The target, a DUF3301 domain-containing protein from Pseudomonadota (possibly a single domain of it): MDSSVVVLILVVVAATWWYNGRHASELAKQWGGHACTKANVQFLDQTVSLLSLRLRRDDDGRMRVYRQYRFEYSYAGADRHSAQLSMLGGRLLWISEIDSPSPRST

The starting design, a 74-residue minibinder: PPPVEPEEDGDEYTLTFNGGVPPAEAPFVVAARILSLMESGSPDDLELARRYFKAHVALGIAMARESLDEEFNQ

Modelled complex:
Amino acid sequence: MDSSVVVLILVVVAATWWYNGRHASELAKQWGGHACTKANVQFLDQTVSLLSLRLRRDDDGRMRVYRQYRFEYSYAGADRHSAQLSMLGGRLLWISEIDSPSPRST
Amino acid sequence: PPPVEPEEDGDEYTLTFNGGVPPAEAPFVVAARILSLMESGSPDDLELARRYFKAHVALGIAMARESLDEEFNQ
């Protein structure tokens, strides 16, 4: 296969990934942010990173994109803790349980 | 370990980003790895480049279809 053709395919595919991945990562930030708000901790949205991508066949036989993300959160602003979530297409599959801070609040 | 590792099981593909990667960089990390392996030219590296390329294209096609899916865009 000609090297110029390979480079062209890589650029086109990378642009498609990039465009699609912006929306996917915004969904991941929404899920992570919601979980952090619920647990009353600070979501560090600039820490969202992609751990793995998987092309999986779902229950109806359709190939879907499985994404696993890591994100970080803070109880006090200087500490950092990590959590994970996974998505299948646009649907959340699971997210790490985040412990709420001190139980002194009722 | 390499920044991304491919795994193939039939028509299902997995790419693992060791240490995580900013989501916007992922497609370019994979593309750069493919080009690097092709430049090396060793038989083992060319076979690995082929595996990365298959995964890169397959995921790209699936993502193109996903971007047209109304449920994903909701």
């Amino acid at each position: 296969m000609d090297s110029s053709v390979v480079v062209l395919i890589l650029v086109v595919v990378a642009a498609t990934w990039w465009y699609n991945g912006r929306h996917a990562s915004e969904l991941a930030k929404q899920w992570g942010g919601h979980a952090c708000t619920k647990a009353n901790v600070q979501f560090l949205d600039q820490t969202v990173s992609l751990l793995s991508l998987r092309l999986r066949r779902d229950d109806d036989g359709r190939m879907r994109v499985y994404r696993q993300y890591r994100f970080e959160y803070s109880y006090a602003g200087a500490d950092r803790h990590s959590a994970q979530l996974s998505m299948l297409g646009g649907r959340l599959l699971w997210i790490s349980e985040i412990d709420s801070p001190s139980p002194r609040s009722t | 370990p390499p920044p991304v590792e491919p795994e193939e099981d039939g028509d299902e593909y997995t790419l693992t980003f060791n240490g995580g990667v900013p989501p916007a960089e992922a497609p370019f990390v994979v593309a750069a790895r493919i080009l690097s392996l092709m430049e090396s030219g060793s038989p083992d590296d060319l076979e690995l480049a082929r595996r990365y390329f298959k995964a890169h294209v397959a995921l790209g096609i699936a993502m193109a279809r996903e971007s047209l899916d109304e449920e994903f865009n909701q």

The site spans a target helix, from V6 to L27, and a neighboring sheet. The helix offers aliphatic side chains, then W17 and W18, then the polar N20 and H23. The sheet mixes leucines with arginines. The binder's second strand pairs with the target's L51, L53 and L55 through backbone hydrogen bonds, while its two helices lie against the target's helix and sheet.

All structures here are models, and every verdict on binding is computed from them rather than measured. Each variant is compared with the reference, the best design up to that point.

## Variant 1: L59F

Applied to the starting design, L59F is predicted to benefit binding. In the binder's second helix, leucine 59 rests against the target's L53 and L55. Phenylalanine keeps both and also reaches R54, although the binder's E66 loses touch with the target's G89. The broader ring probably covers this leucine-rich strand more fully. The variant becomes the reference.

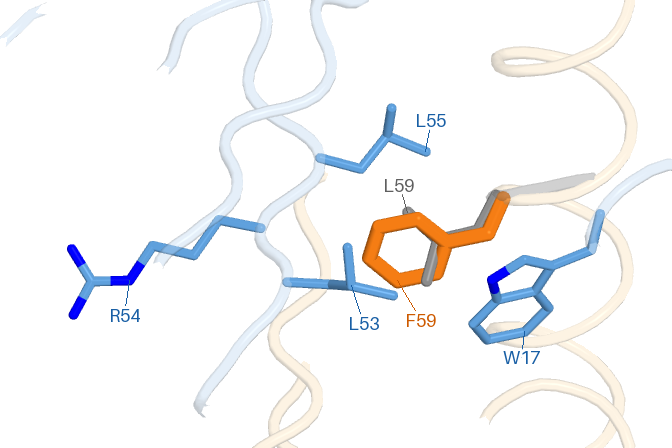
L59F beside the target's W17, L53, R54 and L55, with the old side chain in gray, the new one in orange and target residues in blue. Throughout, dashed lines are the polar contacts of just the one model drawn; only those that persist from model to model count as bonds in the text.

## Variant 2: H56F

With H56F, the modeled interaction with the target improves. Histidine and phenylalanine at this second-helix position meet the same target residues, L10, V13, A14 and W17, and the binder's V30 loses its contact with W17. The gain therefore seems to lie in chemistry: these nonpolar side chains offer little to histidine's ring nitrogens, whereas a phenyl ring is buried without that cost. H56F joins L59F in the reference.

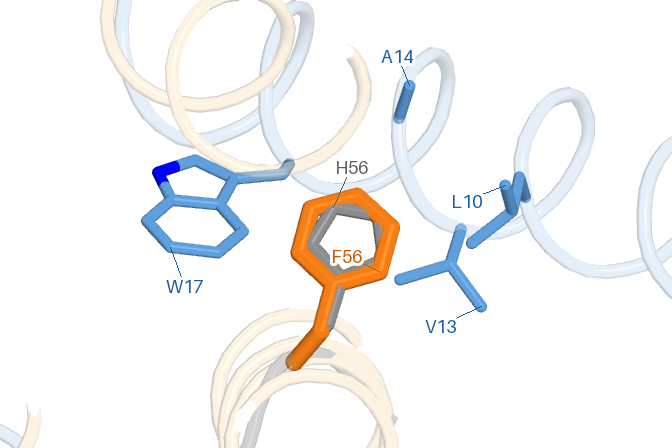
H56F with the target's L10, V13, A14 and W17.

## Variant 3: F72N

If F72N is made, the binder is expected to bind far worse. F72, in the binder's C-terminal loop, lies against the target's N20, H23, A24 and G89, and its backbone hydrogen-bonds to H23. Asparagine holds no steady contact, and the bond from the binder's E66 to the target's N20 also disappears. A new contact between the binder's F59 and the target's V65 does not compensate. The ring appears to anchor this end of the binder, and it stays.

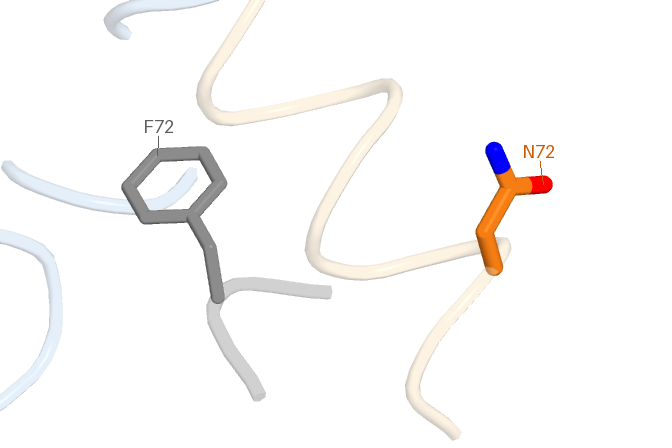
F72N, with the old binder laid onto the new pose and no target residue near enough to be drawn.

## Variant 4: V21I

V21I makes predicted binding about the same. This binder loop residue shares a backbone hydrogen bond with the target's L50. Isoleucine preserves it and adds nonpolar contact with L50, while the binder's P23 loses the target's V48. The two small changes may offset each other, and valine is retained.

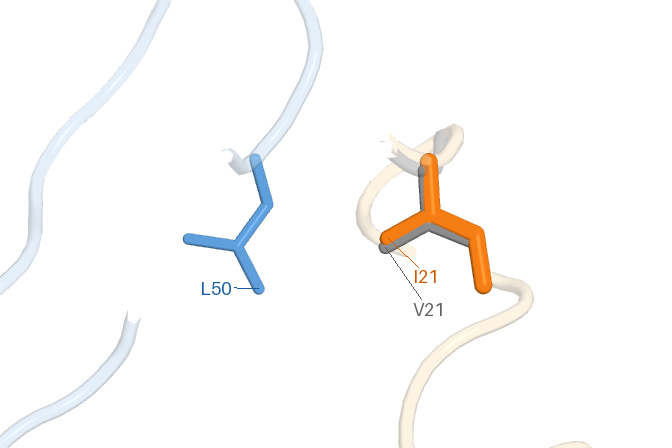
V21I next to the target's L50.

## Variant 5: A58N

Carrying A58N, the modeled complex appears about as stable as the reference. Alanine 58, in the binder's second helix, only grazes the target's L55, and asparagine does the same. The position seems peripheral enough to accept a polar amide without gaining from it. The substitution is not adopted.

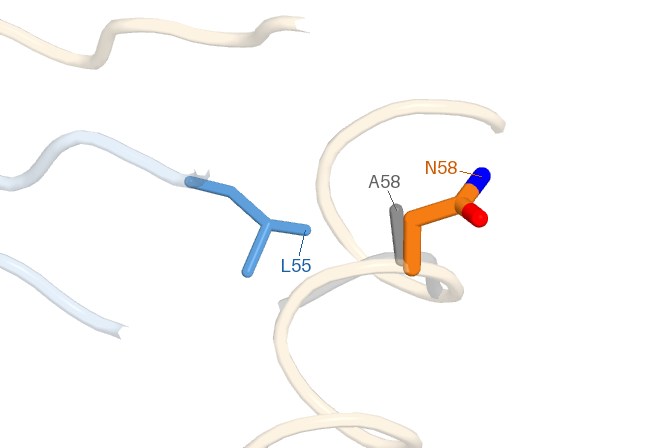
A58N near the target's L55.

## Variant 6: D11E

Assuming the binder acquires D11E, the complex is predicted to be roughly as stable as before. Either acid, in the loop preceding the second strand, forms a salt bridge with the target's R57. Flexibility in the loop and the arginine probably absorbs the extra methylene. The binder's P23 loses contact with the target's V48 and Y69, at no evident cost. Aspartate stays.

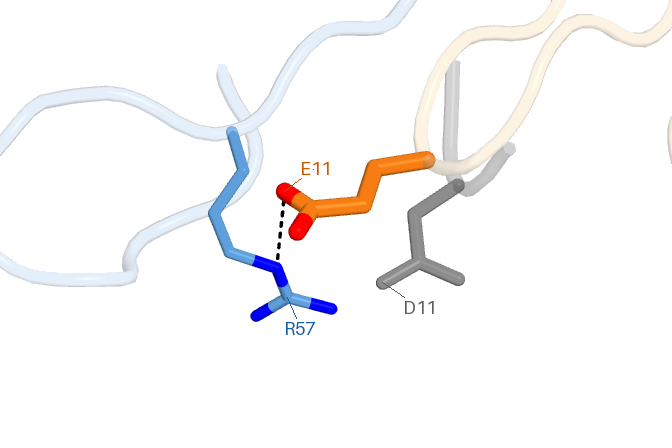
D11E with the target's R57.

## Variant 7: E66D

In this binder, E66D is predicted to be severely detrimental to binding. From the second helix, glutamate hydrogen-bonds to the target's N20, leans on V65 and forms a salt bridge with R67. Aspartate merely brushes V65 and G89. The binder's F72 also loses its hold on the target's H23 and A24, backbone hydrogen bond included.

The charge is unchanged, so reach is the likely problem. Unlike the acid at position 11, this one projects from a helix and serves two polar partners, leaving little slack. Glutamate is kept.

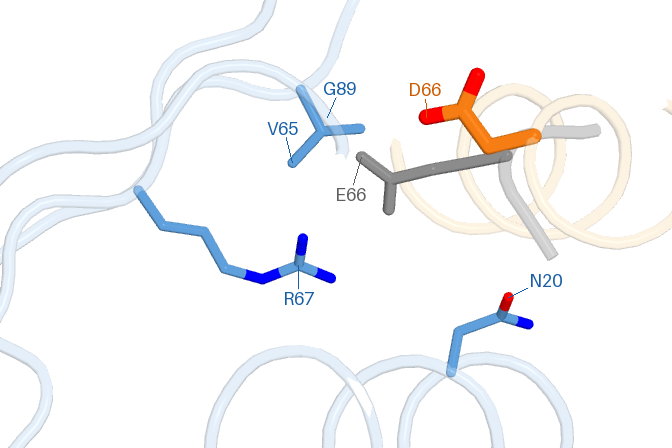
E66D among the target's N20, V65, R67 and G89.

## Variant 8: I34V

The predicted interaction with the target benefits from I34V. Both side chains, in the binder's first helix, touch the target's L10. The new contacts arise elsewhere: the binder's L15 meets the target's L53, and the binder's F53 meets the target's V6. Removing one methyl group may let the surrounding residues settle closer to the target. I34V is carried forward, so the reference now holds L59F, H56F and I34V.

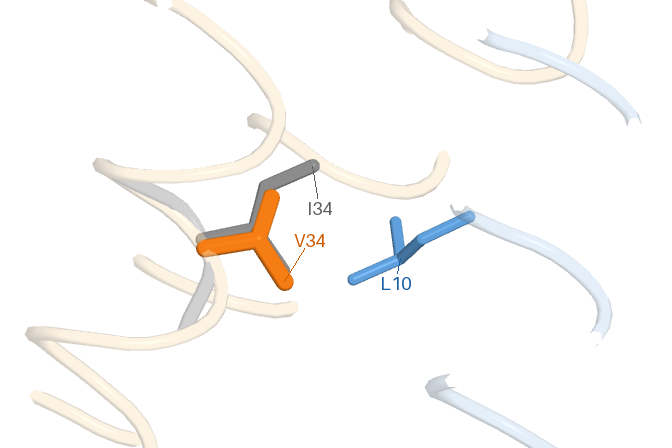
I34V against the target's L10.

## Variant 9: T14S

With T14S in place, the binder is expected to bind worse. Threonine and serine at this second-strand position both only skim the target's L53 and R54, but the binder's adjacent L15 loses its side-chain contact with L53. Branched threonine favors strand conformations more than serine does, so it may help by holding its neighbor in position. Threonine remains.

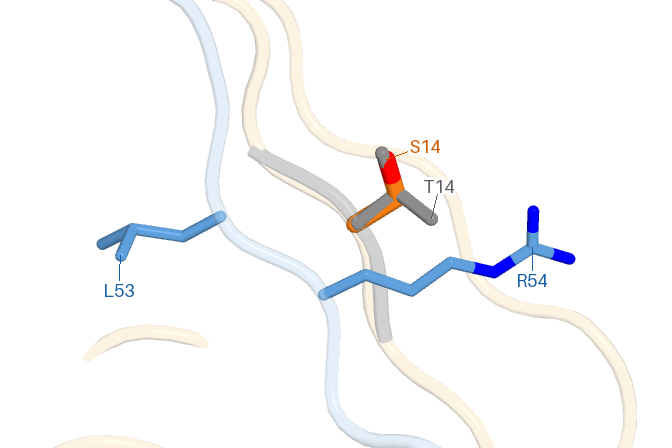
T14S alongside the target's L53 and R54.

## Variant 10: S67D

S67D weakens predicted binding. Serine, at the end of the binder's second helix, hydrogen-bonds to the target's N20, whereas aspartate finds no lasting partner. The binder's tail rearranges: its L68 takes up contacts with the target's H23, A24 and G89, while its F72 lets go of H23 and A24. A larger, charged group beside the binder's E66 probably fits this polar cluster poorly, and the leucine seems an incomplete replacement for the ring. Serine is retained.

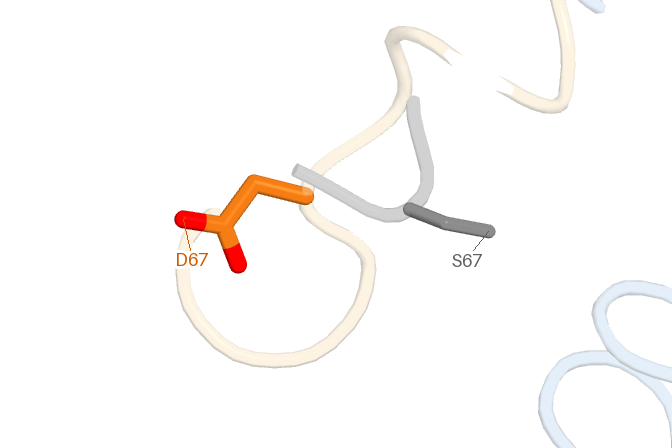
S67D, with the old binder superposed on the new pose and no target residue within drawing range.

## Variant 11: L35V

With L35V, the modeled complex looks about as stable as the reference. Leucine in the binder's first helix sits against the target's L10, which the shorter valine hardly reaches. The binder's F53 also loses the target's V6. These contacts appear to contribute little, perhaps because the binder's V34 and F56 also cover L10. The reference is unchanged.

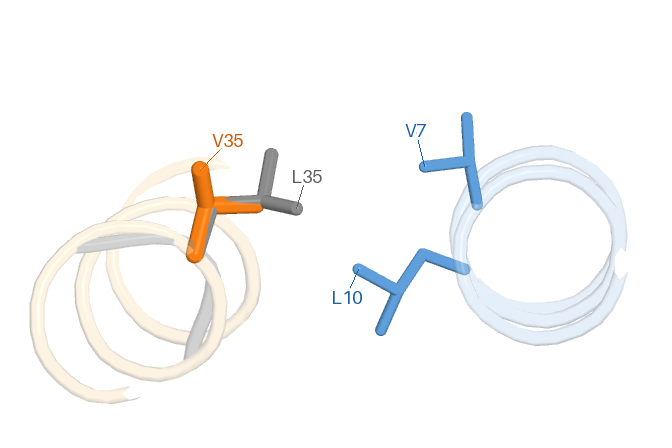
L35V near the target's V7 and L10.

## Variant 12: M38H

Should the binder acquire M38H, the complex is expected to be about as stable as before. Methionine, farther along the first helix, contacts the target's V6. Histidine makes only glancing contact with S3 and V6, and the binder's F53 again loses V6. This edge of the site, near the target's N terminus, seems to tolerate a more polar residue. Methionine stays.

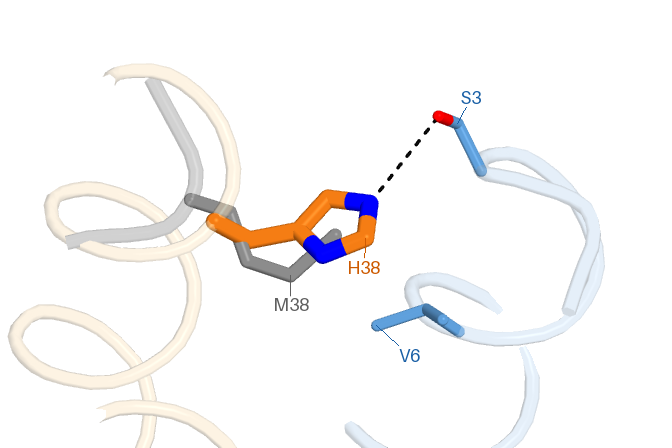
M38H near the target's S3 and V6.

## Variant 13: A62L

Applied to the reference, A62L is predicted to harm binding. Alanine in the binder's second helix touches the target's L55, and leucine extends to M63 and V65 as well. The binder's E66 shifts from the target's V65 to G89, its F72 gains G90, and its E12 loses R56. Although contact increases, the bulkier side chain may crowd the sheet and displace well-placed neighbors. Alanine is kept.

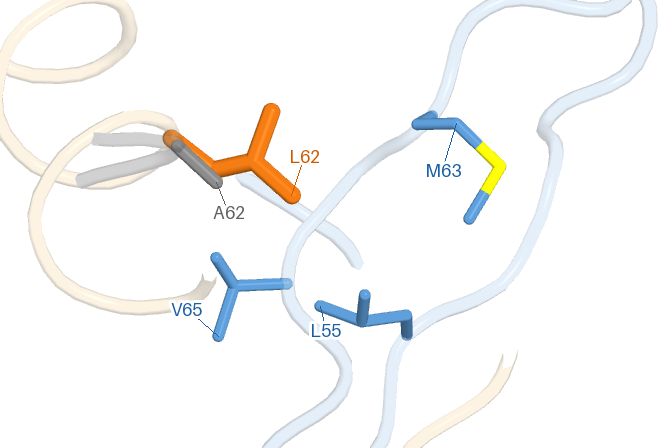
A62L facing the target's L55, M63 and V65.

## Variant 14: L15M

The modeled interaction suffers with L15M. Leucine, in the binder's second strand, bridges the target's helix and sheet by touching both W17 and L53. Methionine keeps the backbone hydrogen bond to L53 but loses both side-chain contacts. It is similarly hydrophobic, which suggests that its unbranched, flexible shape fills the space less well. The substitution is dropped.

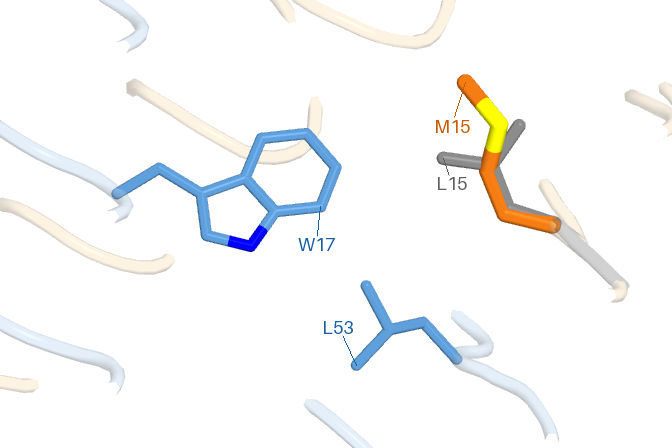
L15M with the target's W17 and L53.

## Variant 15: L15V

If L15V is made, the binder is predicted to bind worse. As with methionine, the backbone bond to the target's L53 survives while side-chain contact with W17 and L53 vanishes. Valine suits a strand but is probably too short here. Together, the two variants suggest that this position needs both leucine's reach and its forked tip. Leucine remains.

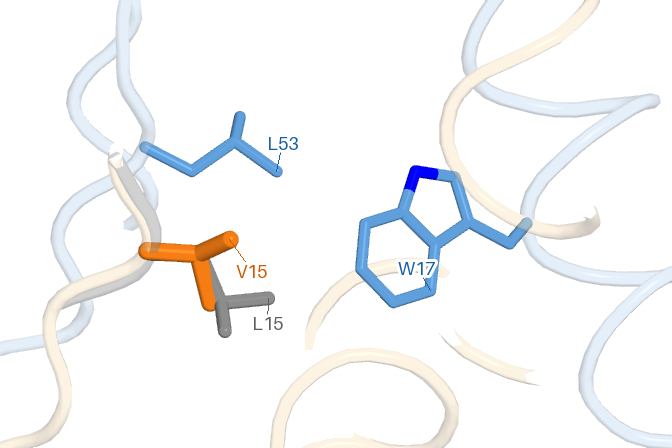
L15V with the target's W17 and L53.

## Variant 16: A24M

A24M makes computed binding weaker. Alanine in the binder's first helix just grazes the target's W18, while methionine lies against both W18 and R22. The binder's V21 and F72 gain contacts with the target's L50 and G90, respectively, but its L15 loses the target's L53. The added bulk may shift the binder and loosen a more valuable contact, though the contacts alone do not settle the cause. Alanine stays.

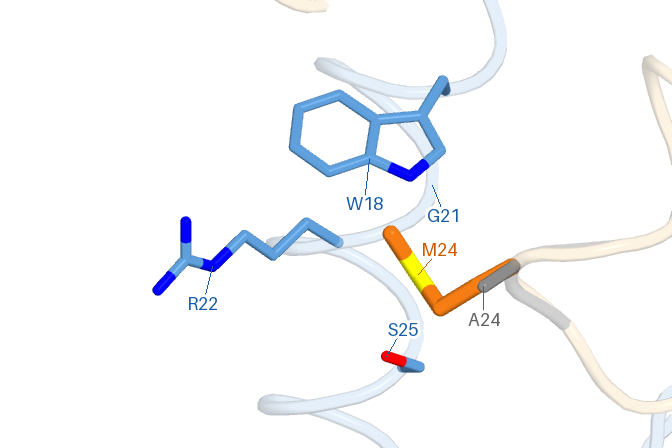
A24M among the target's W18, G21, R22 and S25.

## Variant 17: P23S

Carrying P23S, the complex appears in the model about as stable as the reference. Proline, at the start of the binder's first helix, nestles against the target's S25, V48 and Y69. Serine gives these up and hydrogen-bonds to the backbone of the target's G21. The polar bond plausibly makes up for the lost packing, and proline is retained.

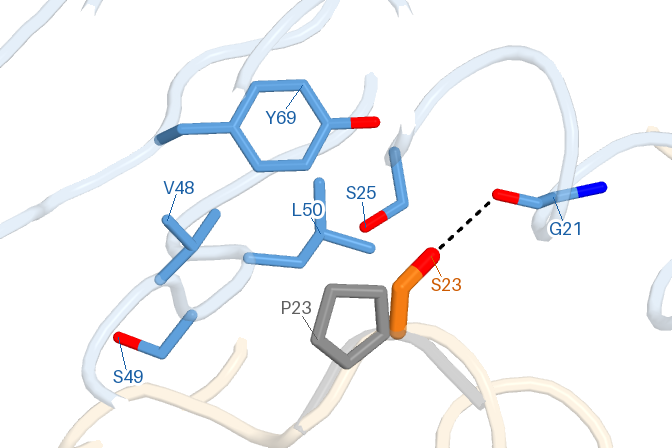
P23S surrounded by the target's G21, S25, V48, S49, L50 and Y69.

## Variant 18: E12R

Assuming the binder acquires E12R, the complex is predicted to be less stable. Glutamate, in the binder's second strand, lies along the target's R56 and hydrogen-bonds to the backbone of R57. Arginine loses both interactions and only brushes L55, and the binder's L15 loses its packing against the target's L53. A positive charge is probably unwelcome on this arginine-rich strand, and arginine cannot accept a hydrogen bond as a carboxylate does. Glutamate is kept.

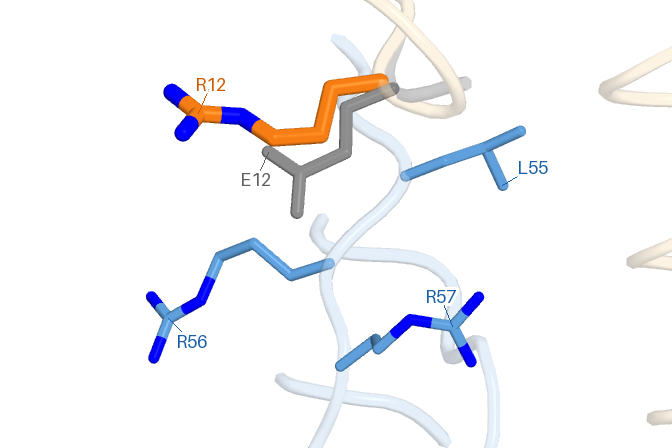
E12R beside the target's L55, R56 and R57.

## The resulting design

The best design overall is variant 8, which combines I34V, H56F and L59F. It is predicted to bind far better than the starting design, and its interface is modeled with confidence.

Its sequence: PPPVEPEEDGDEYTLTFNGGVPPAEAPFVVAARVLSLMESGSPDDLELARRYFKAFVAFGIAMARESLDEEFNQ

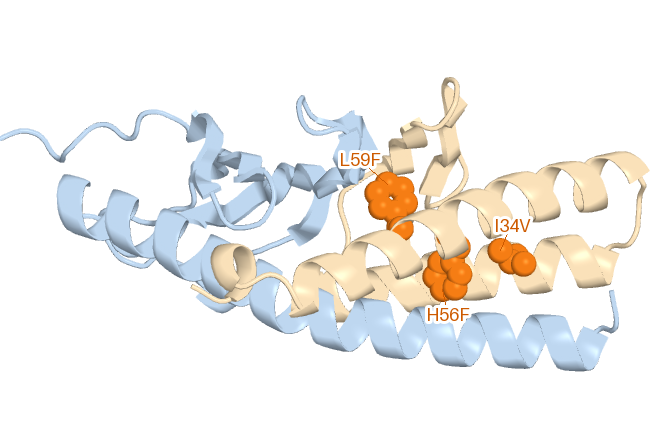
The whole final complex, with the target in pale blue, the binder in pale orange and the side chains that differ from the start as orange spheres.

## What the target asks of a binder

The predictions favor a closely fitted nonpolar center. Phenylalanine at binder position 56 covers the target's L10, V13, A14 and W17, and another at 59 spans W17 and the sheet around L53 and L55. Leucine at 15 links the same two surfaces, and valine is preferred to isoleucine at 34. The binder's strand pairs with the target's throughout, with threonine favored over serine at 14.

The largest predicted losses occur around the target's N20 and H23. There the models favor a full-length glutamate at binder position 66, a small hydroxyl side chain at 67 and an aromatic anchor at 72. Near the target's R56 and R57 they favor glutamate at 12, and accept either acid at 11. Binder positions 21, 23, 35, 38 and 58 tolerate the one substitution tried at each.

The predictions argue against shortening the binder's E66, replacing its F72 with a small polar residue, reshaping its L15, or placing aspartate at 67 or arginine at 12. They also disfavor enlarging the binder's alanines at 24 and 62, where added contact comes with weaker modeled binding.